The target is a peptidoglycan binding-like domain-containing protein from Streptomyces.

Target sequence: MDRLPSHEPPPSPTPILRFGDSGPEVESLQRLLVRKGLYKGKIHGRFDRGVRQALSKFQLALRIENDEWGTYGPATRRALEE

Starting minibinder sequence: SRRIERLAEEAIRKVRSVDPKDREKAYEIVKDLKDELTLDELLEFADALEEKIEELRGNPKYRYLVAQIRALAKVHREVAREKLMEILAEARRQ

Modelled complex:
Amino acid sequence: MDRLPSHEPPPSPTPILRFGDSGPEVESLQRLLVRKGLYKGKIHGRFDRGVRQALSKFQLALRIENDEWGTYGPATRRALEE
Amino acid sequence: SRRIERLAEEAIRKVRSVDPKDREKAYEIVKDLKDELTLDELLEFADALEEKIEELRGNPKYRYLVAQIRALAKVHREVAREKLMEILAEARRQ
């Protein structure tokens, strides 16, 4: 049995999630925000105003200034997911 | 809310006469909002500014105005943080 091929793609850049996005990554974000007590809305996989406001409040409290306001960028993700 | 959208529109009109580097004048536009608005309303105001930035960026006609609104948004986030700190300080006393 040969070794596995080395065509596995490199790790993709972590996507930045923002208002208007939808999908399983947004659903996962909503679940995380609910678990942290930051989001009271429904887990519907749509990045709505409730998600934006939860992230904005989180960014404000931790002085996260390297991401766009109200988005789930690298610094915000690192802080929320640790 | 419609009230917060109106306040943001008014602040944007005021910032058109403010140099993007003049932090003090931008602060004067938003400083009283801390005592007039809840934290959630302050964040809604911040969202309205970001929405206007997204609407206008990419159009060279509005490049200077976008810089003015970005400067205003940065200062407004400082105002919102001051409100957050006041809320947290009050909670510790109780």

All structures and outcomes described here are computed predictions, not laboratory measurements.

Trial 1 makes the mutation A46Q in binder helix 3, where the alanine rests against target W69. Our model suggests that A46Q greatly enhances recognition of the target, and this variant becomes the reference, the design that later trials build on and are compared with. The longer glutamine probably covers the tryptophan ring better. Other contacts shift too: binder R77 gains a hydrogen bond to the backbone of target I64, and binder E78 a salt bridge with target R63, while binder R57 loses its bridge to target E68.

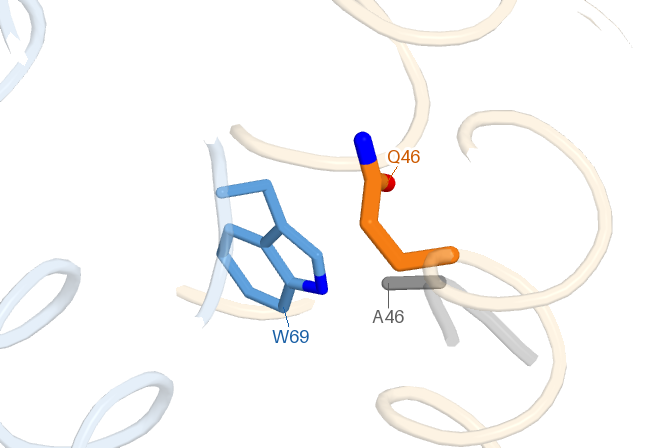
A46Q beside target W69, with the old side chain in gray, the new one in orange and the target in blue. In every panel, a dashed line is a polar contact in that particular model; the discussion ignores those that don't recur across predictions.

Trial 2 tests R77T+R81Y in helix 4. R77 touches target L60, E65 and W69, R81 touches target L60 and R63, and both hydrogen-bond to the target's backbone. Basically, the pair pushes predicted binding downward, so the reference stays. T77 reaches only target W69, while Y81 keeps the arginine's neighbors. Both backbone hydrogen bonds disappear, a plausible cost that cannot be assigned to either mutation alone.

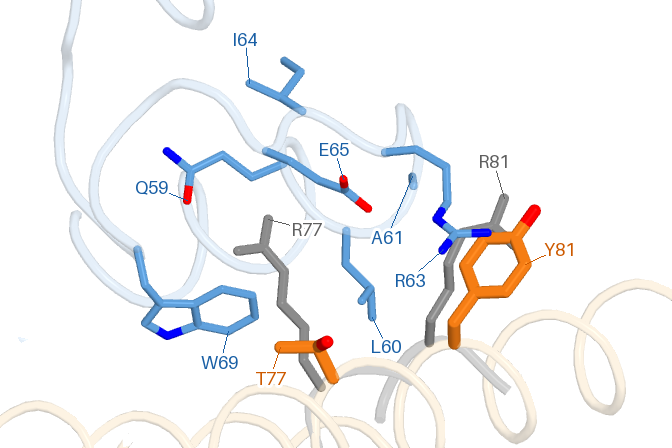
R77T+R81Y with target residues including L60, R63, I64, E65 and W69.

Trial 3 introduces L43F in helix 3, where the leucine lies among target Q53, K57 and W69. Under L43F, modelled binding is far worse, and the leucine is kept. The phenylalanine meets target S56, K57, L60 and W69, while binder R77 loses touch with target L60. A rigid aromatic ring may fit this space poorly despite reaching new neighbors.

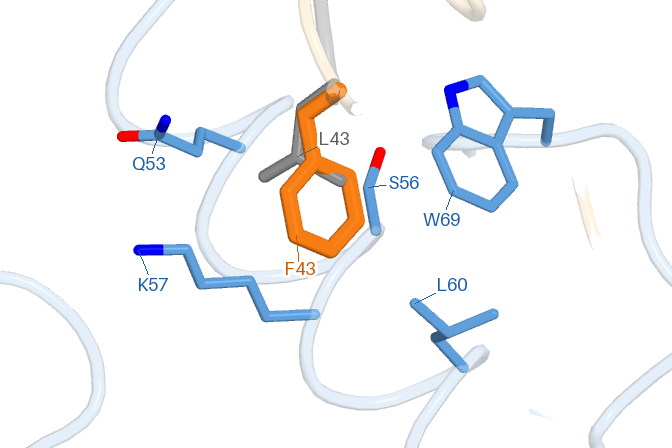
L43F among target Q53, S56, K57, L60 and W69.

Trial 4 combines R2K+K31R, in helices 1 and 2, where neither residue has a lasting contact with the target. Relative to the reference, the pair is predicted to be neutral for binding, and it is not carried forward. The new side chains also stay clear of the target and keep their positive charge, which probably explains the indifference.

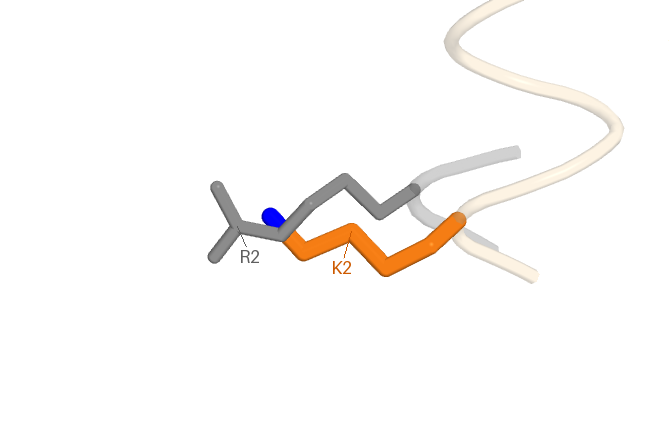
R2K, with no target residue near enough to be drawn.

Trial 5 makes L84M in helix 4, at a leucine touching target L60 and A61. From what the model says, L84M likely has little effect on binding, and the reference is unchanged. Methionine keeps both contacts and also reaches target K57. One flexible, nonpolar side chain seems able to stand in for another here.

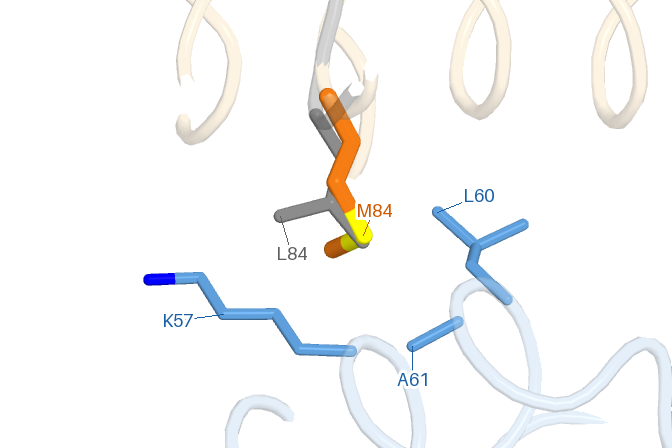
L84M beside target K57, L60 and A61.

Trial 6 applies L43K+E44Y+R77L. L43 sits against target Q53, K57 and W69, E44 grazes target R49 and Q53, and R77 contacts target L60, E65, W69 and the I64 backbone. Our model suggests that these mutations severely hinder recognition of the target, so they are dropped. The variant cannot be placed reliably on the target, leaving no new contacts to interpret. Burying a charge at position 43 or removing the arginine's hydrogen bond could each contribute.

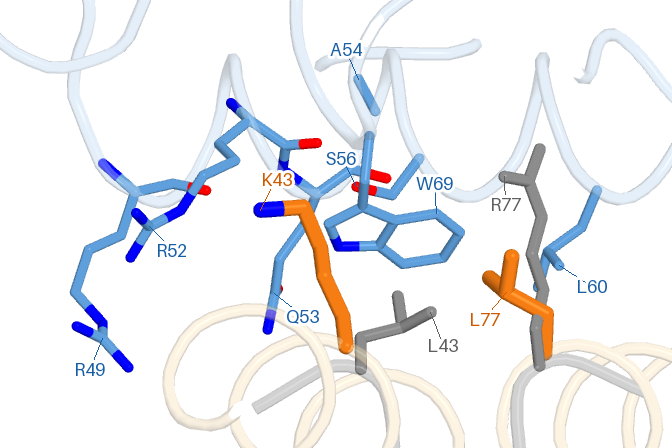
L43K+R77L, with the variant laid onto the reference's pose, near target residues including Q53, S56, L60 and W69.

Trial 7 tests L43H alone, replacing the same leucine between target Q53, K57 and W69. Basically, L43H pushes predicted binding sharply downward, and the reference stands. Again the model finds no dependable arrangement of the complex. Taken with L43F, this suggests that position 43 accommodates rings poorly, whether polar or nonpolar.

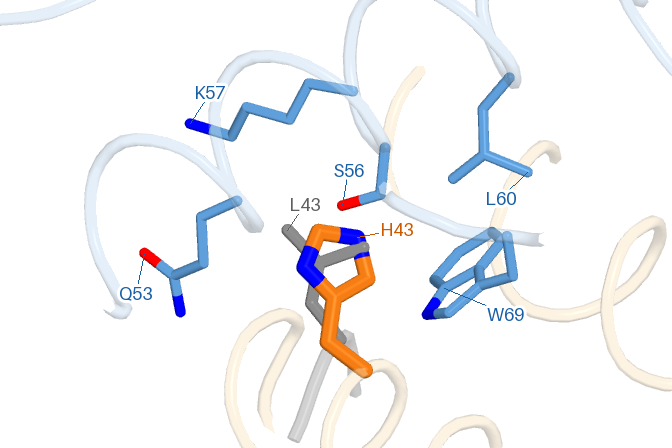
L43H with target Q53, S56, K57, L60 and W69.

Trial 8 makes D47T+E51D in helix 3. Both original residues form salt bridges with target R52, and D47 also hydrogen-bonds to target W69. Under D47T+E51D, predicted binding is better, and the variant becomes the reference. T47 gives up its salt bridge but still lies against target R52 and bonds to W69, while D51 preserves the other bridge. Binder A80 regains contact with target L60, and binder R81 adds a hydrogen bond to the backbone of target A61. Threonine may suit a partly buried site because it can hydrogen-bond without taking a charge out of water.

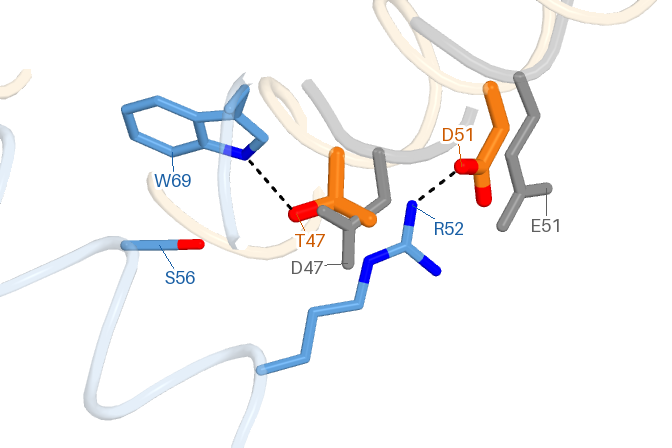
D47T+E51D beside target R52, S56 and W69.

Trial 9 introduces D51S+E78I. D51 pairs with target R52, while E78, in helix 4, pairs with target R63 but also lies near the negatively charged target E65. Relative to the reference, the combination is expected to be neutral for binding, and it is set aside. Neither new residue keeps a steady hold on the target. Both salt bridges appear dispensable, perhaps because water competes for exposed charges and a repulsion is removed as well.

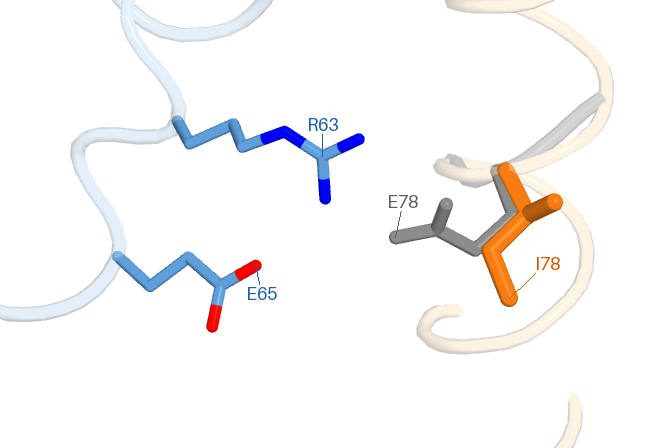
E78I near target R63 and E65.

Trial 10 tests L39F+D40S+A80Q. In helix 3, L39 touches target K57, and D40 forms a salt bridge with that lysine and a backbone hydrogen bond with target Q53. In helix 4, A80 touches target L60. From what the model says, the trio likely diminishes binding greatly, and it is discarded. S40 bonds to target Q53 but cannot keep the salt bridge. F39 and Q80 both meet target L60, which binder L84 no longer reaches. Lost charge pairing, crowding or both may be responsible.

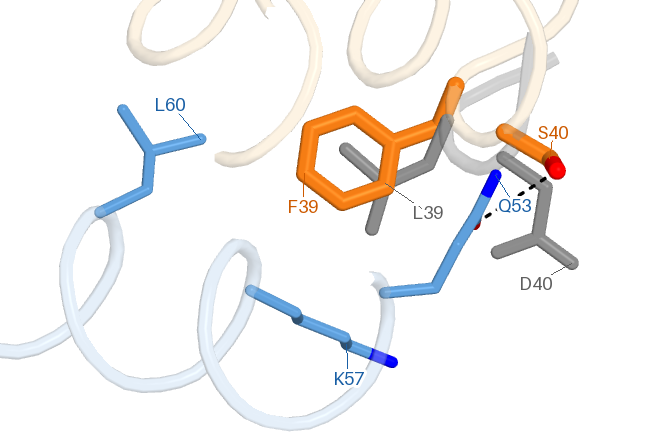
L39F+D40S beside target Q53, K57 and L60.

Trial 11 applies E44M+E78G. E44 only brushes target Q53, and E78 sits near target R63 and E65. Our model suggests that the pair does not appreciably affect recognition of the target, so the reference remains. M44 is just as peripheral, G78 leaves the interface, and binder R81 loses its bond to target A61. As in trial 9, the side chain at position 78 seems to matter little.

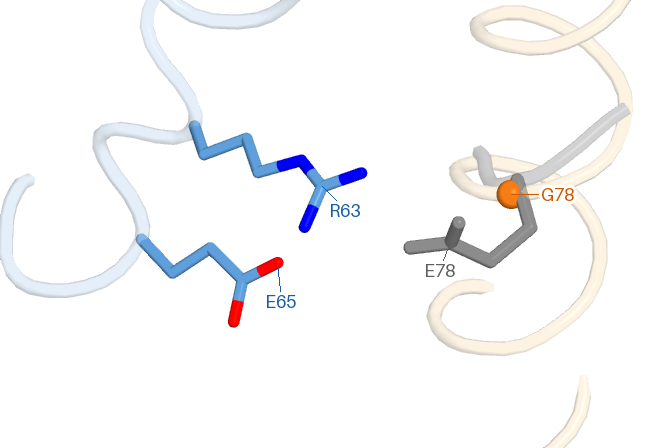
E78G near target R63 and E65.

Trial 12 makes D51E, restoring the starting residue at a position paired with target R52. Basically, D51E leaves predicted binding about where it was, and D51 is retained. Glutamate forms the same salt bridge, so the acid's length seems unimportant. Because this variant still carries T47, it points to D47T as the source of the gain in trial 8.

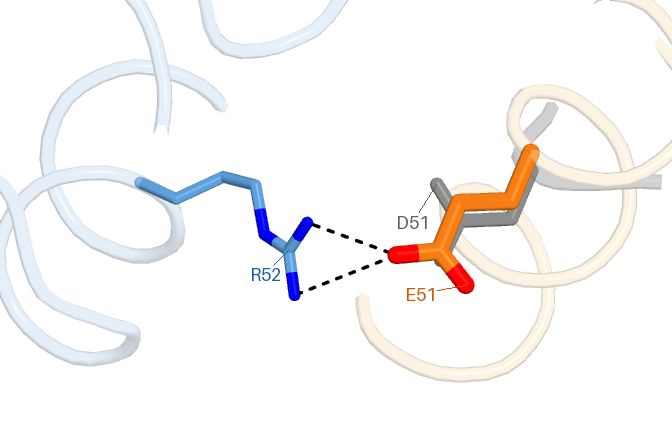
D51E beside target R52.

Trial 13 combines T47Y+L84W. T47 touches target R52 and hydrogen-bonds to W69, while L84 rests on target L60 and A61. Under T47Y+L84W, computed binding is much worse, and neither mutation is kept. Y47 still contacts target R52 and W69, but its hydrogen bond moves to target S56. W84 leaves the leucine's partners for target K57, and binder D40 and R81 each lose a hydrogen bond. One or both large rings may force the helices out of their preferred position.

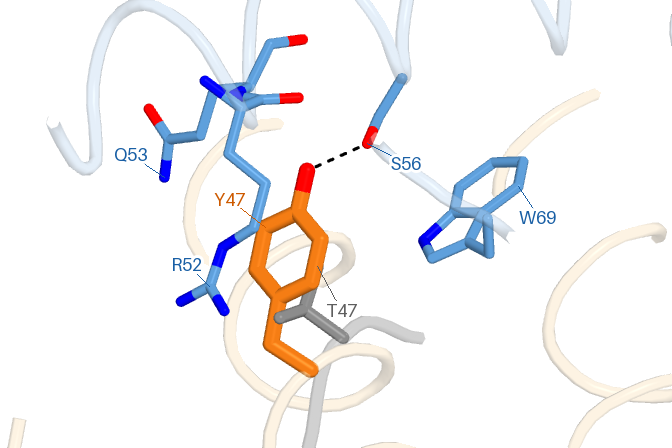
T47Y among target R52, Q53, S56 and W69.

Trial 14 introduces R77F+E78K. R77 bonds to the backbone of target I64 and lies along target E65 and W69, while E78 pairs with target R63. Relative to the reference, the pair is predicted to be detrimental to binding, and it is dropped. F77 touches target L60, R63, E65 and W69 but cannot make the hydrogen bond, and K78 has no lasting contact. Since position 78 tolerates other replacements, losing R77 is the likelier cause, though it is not isolated.

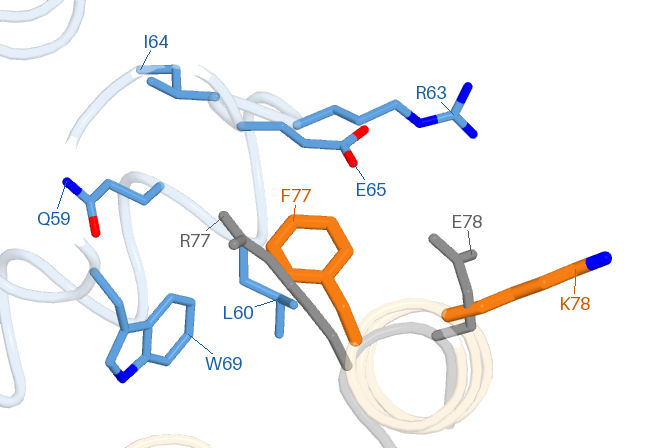
R77F+E78K with target residues including L60, R63, I64, E65 and W69.

Trial 15 tests A80V, at the alanine facing target L60. From what the model says, A80V likely diminishes binding, so alanine stays. Valine still touches that leucine, and binder L84 and M85 gain contacts with target K57 and A61, respectively. The contacts do not explain the loss, although valine is bulkier than alanine and generally less favorable in a helix.

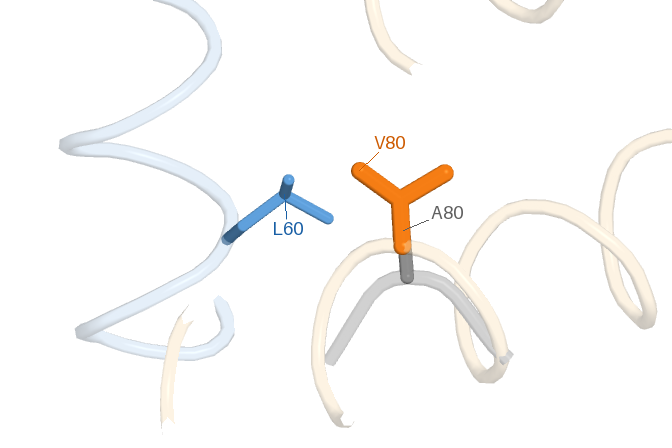
A80V beside target L60.

Trial 16 makes L39I+L43I+E54R, all in helix 3. L39 touches target K57, L43 touches target Q53, S56, K57 and W69, and E54 lies near the like charge of target E68. Our model suggests that the combination enhances recognition of the target, and it becomes the reference. I39 keeps its lysine contact, and I43 settles against target Q53, K57 and L60. Binder R54 and R57 both form salt bridges with target E68, although R54 also approaches the positive target R18. Turning repulsion into attraction is a plausible reason for the gain, but the isoleucines may contribute too.

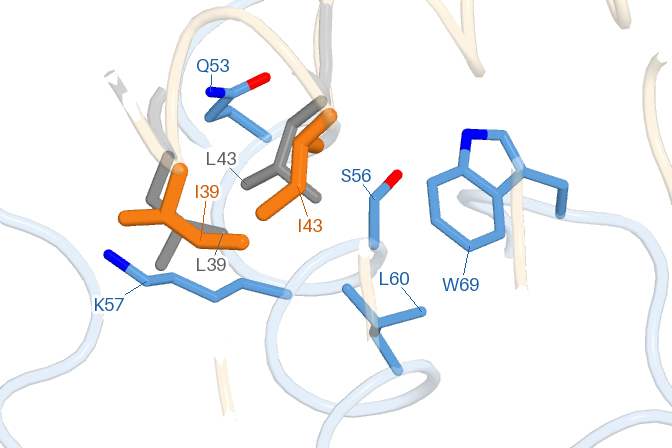
L39I+L43I among target Q53, S56, K57, L60 and W69.

Trial 17 applies R54K+R70N. R54 pairs with target E68 near target R18, while R70, in helix 4, has no persistent target contact. Basically, the pair moves predicted binding in neither direction, and the reference holds. K54 keeps the salt bridge and N70 stays off the interface, while binder I39 loses touch with target K57. Either positive side chain appears to serve at position 54.

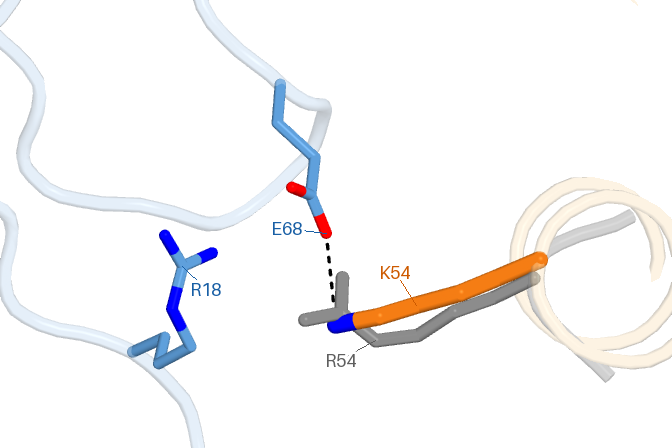
R54K near target R18 and E68.

The best design is the one from trial 16, carrying L39I+L43I+A46Q+D47T+E51D+E54R. It is predicted to bind far better than the start, and its interface is modelled with confidence.

Final sequence: SRRIERLAEEAIRKVRSVDPKDREKAYEIVKDLKDELTIDELIEFQTALEDKIRELRGNPKYRYLVAQIRALAKVHREVAREKLMEILAEARRQ

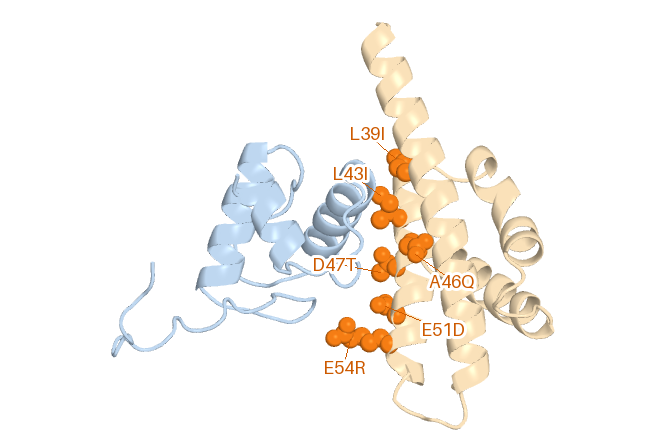
The whole final complex, with the target in pale blue, the binder in pale orange and the side chains that differ from the start as orange spheres.

Against this target, the predictions favor a binder whose helices 3 and 4 fit closely around target W69, L60 and K57. On helix 3, they prefer an aliphatic leucine or isoleucine at 43, glutamine at 46 against target W69, and a small, neutral threonine at 47 that hydrogen-bonds to the same tryptophan. On helix 4, they prefer alanine at 80 and accept leucine or methionine at 84, both positions facing target L60.

Evidence for the charged binder positions comes from combined mutations and is less certain. It favors R77 and R81 for their hydrogen bonds to the target's backbone, D40 opposite target K57, and arginine or lysine at 54 opposite target E68. Binder positions 44, 51 and 78 look tolerant, so a salt bridge is not always worth preserving.

The predictions argue against rings at 43 and valine at 80, and more tentatively against large aromatics at 47 and 84 or trading the arginines' hydrogen bonds for nonpolar contact. On this surface, a side chain that fits appears to count for more than one that simply touches more residues.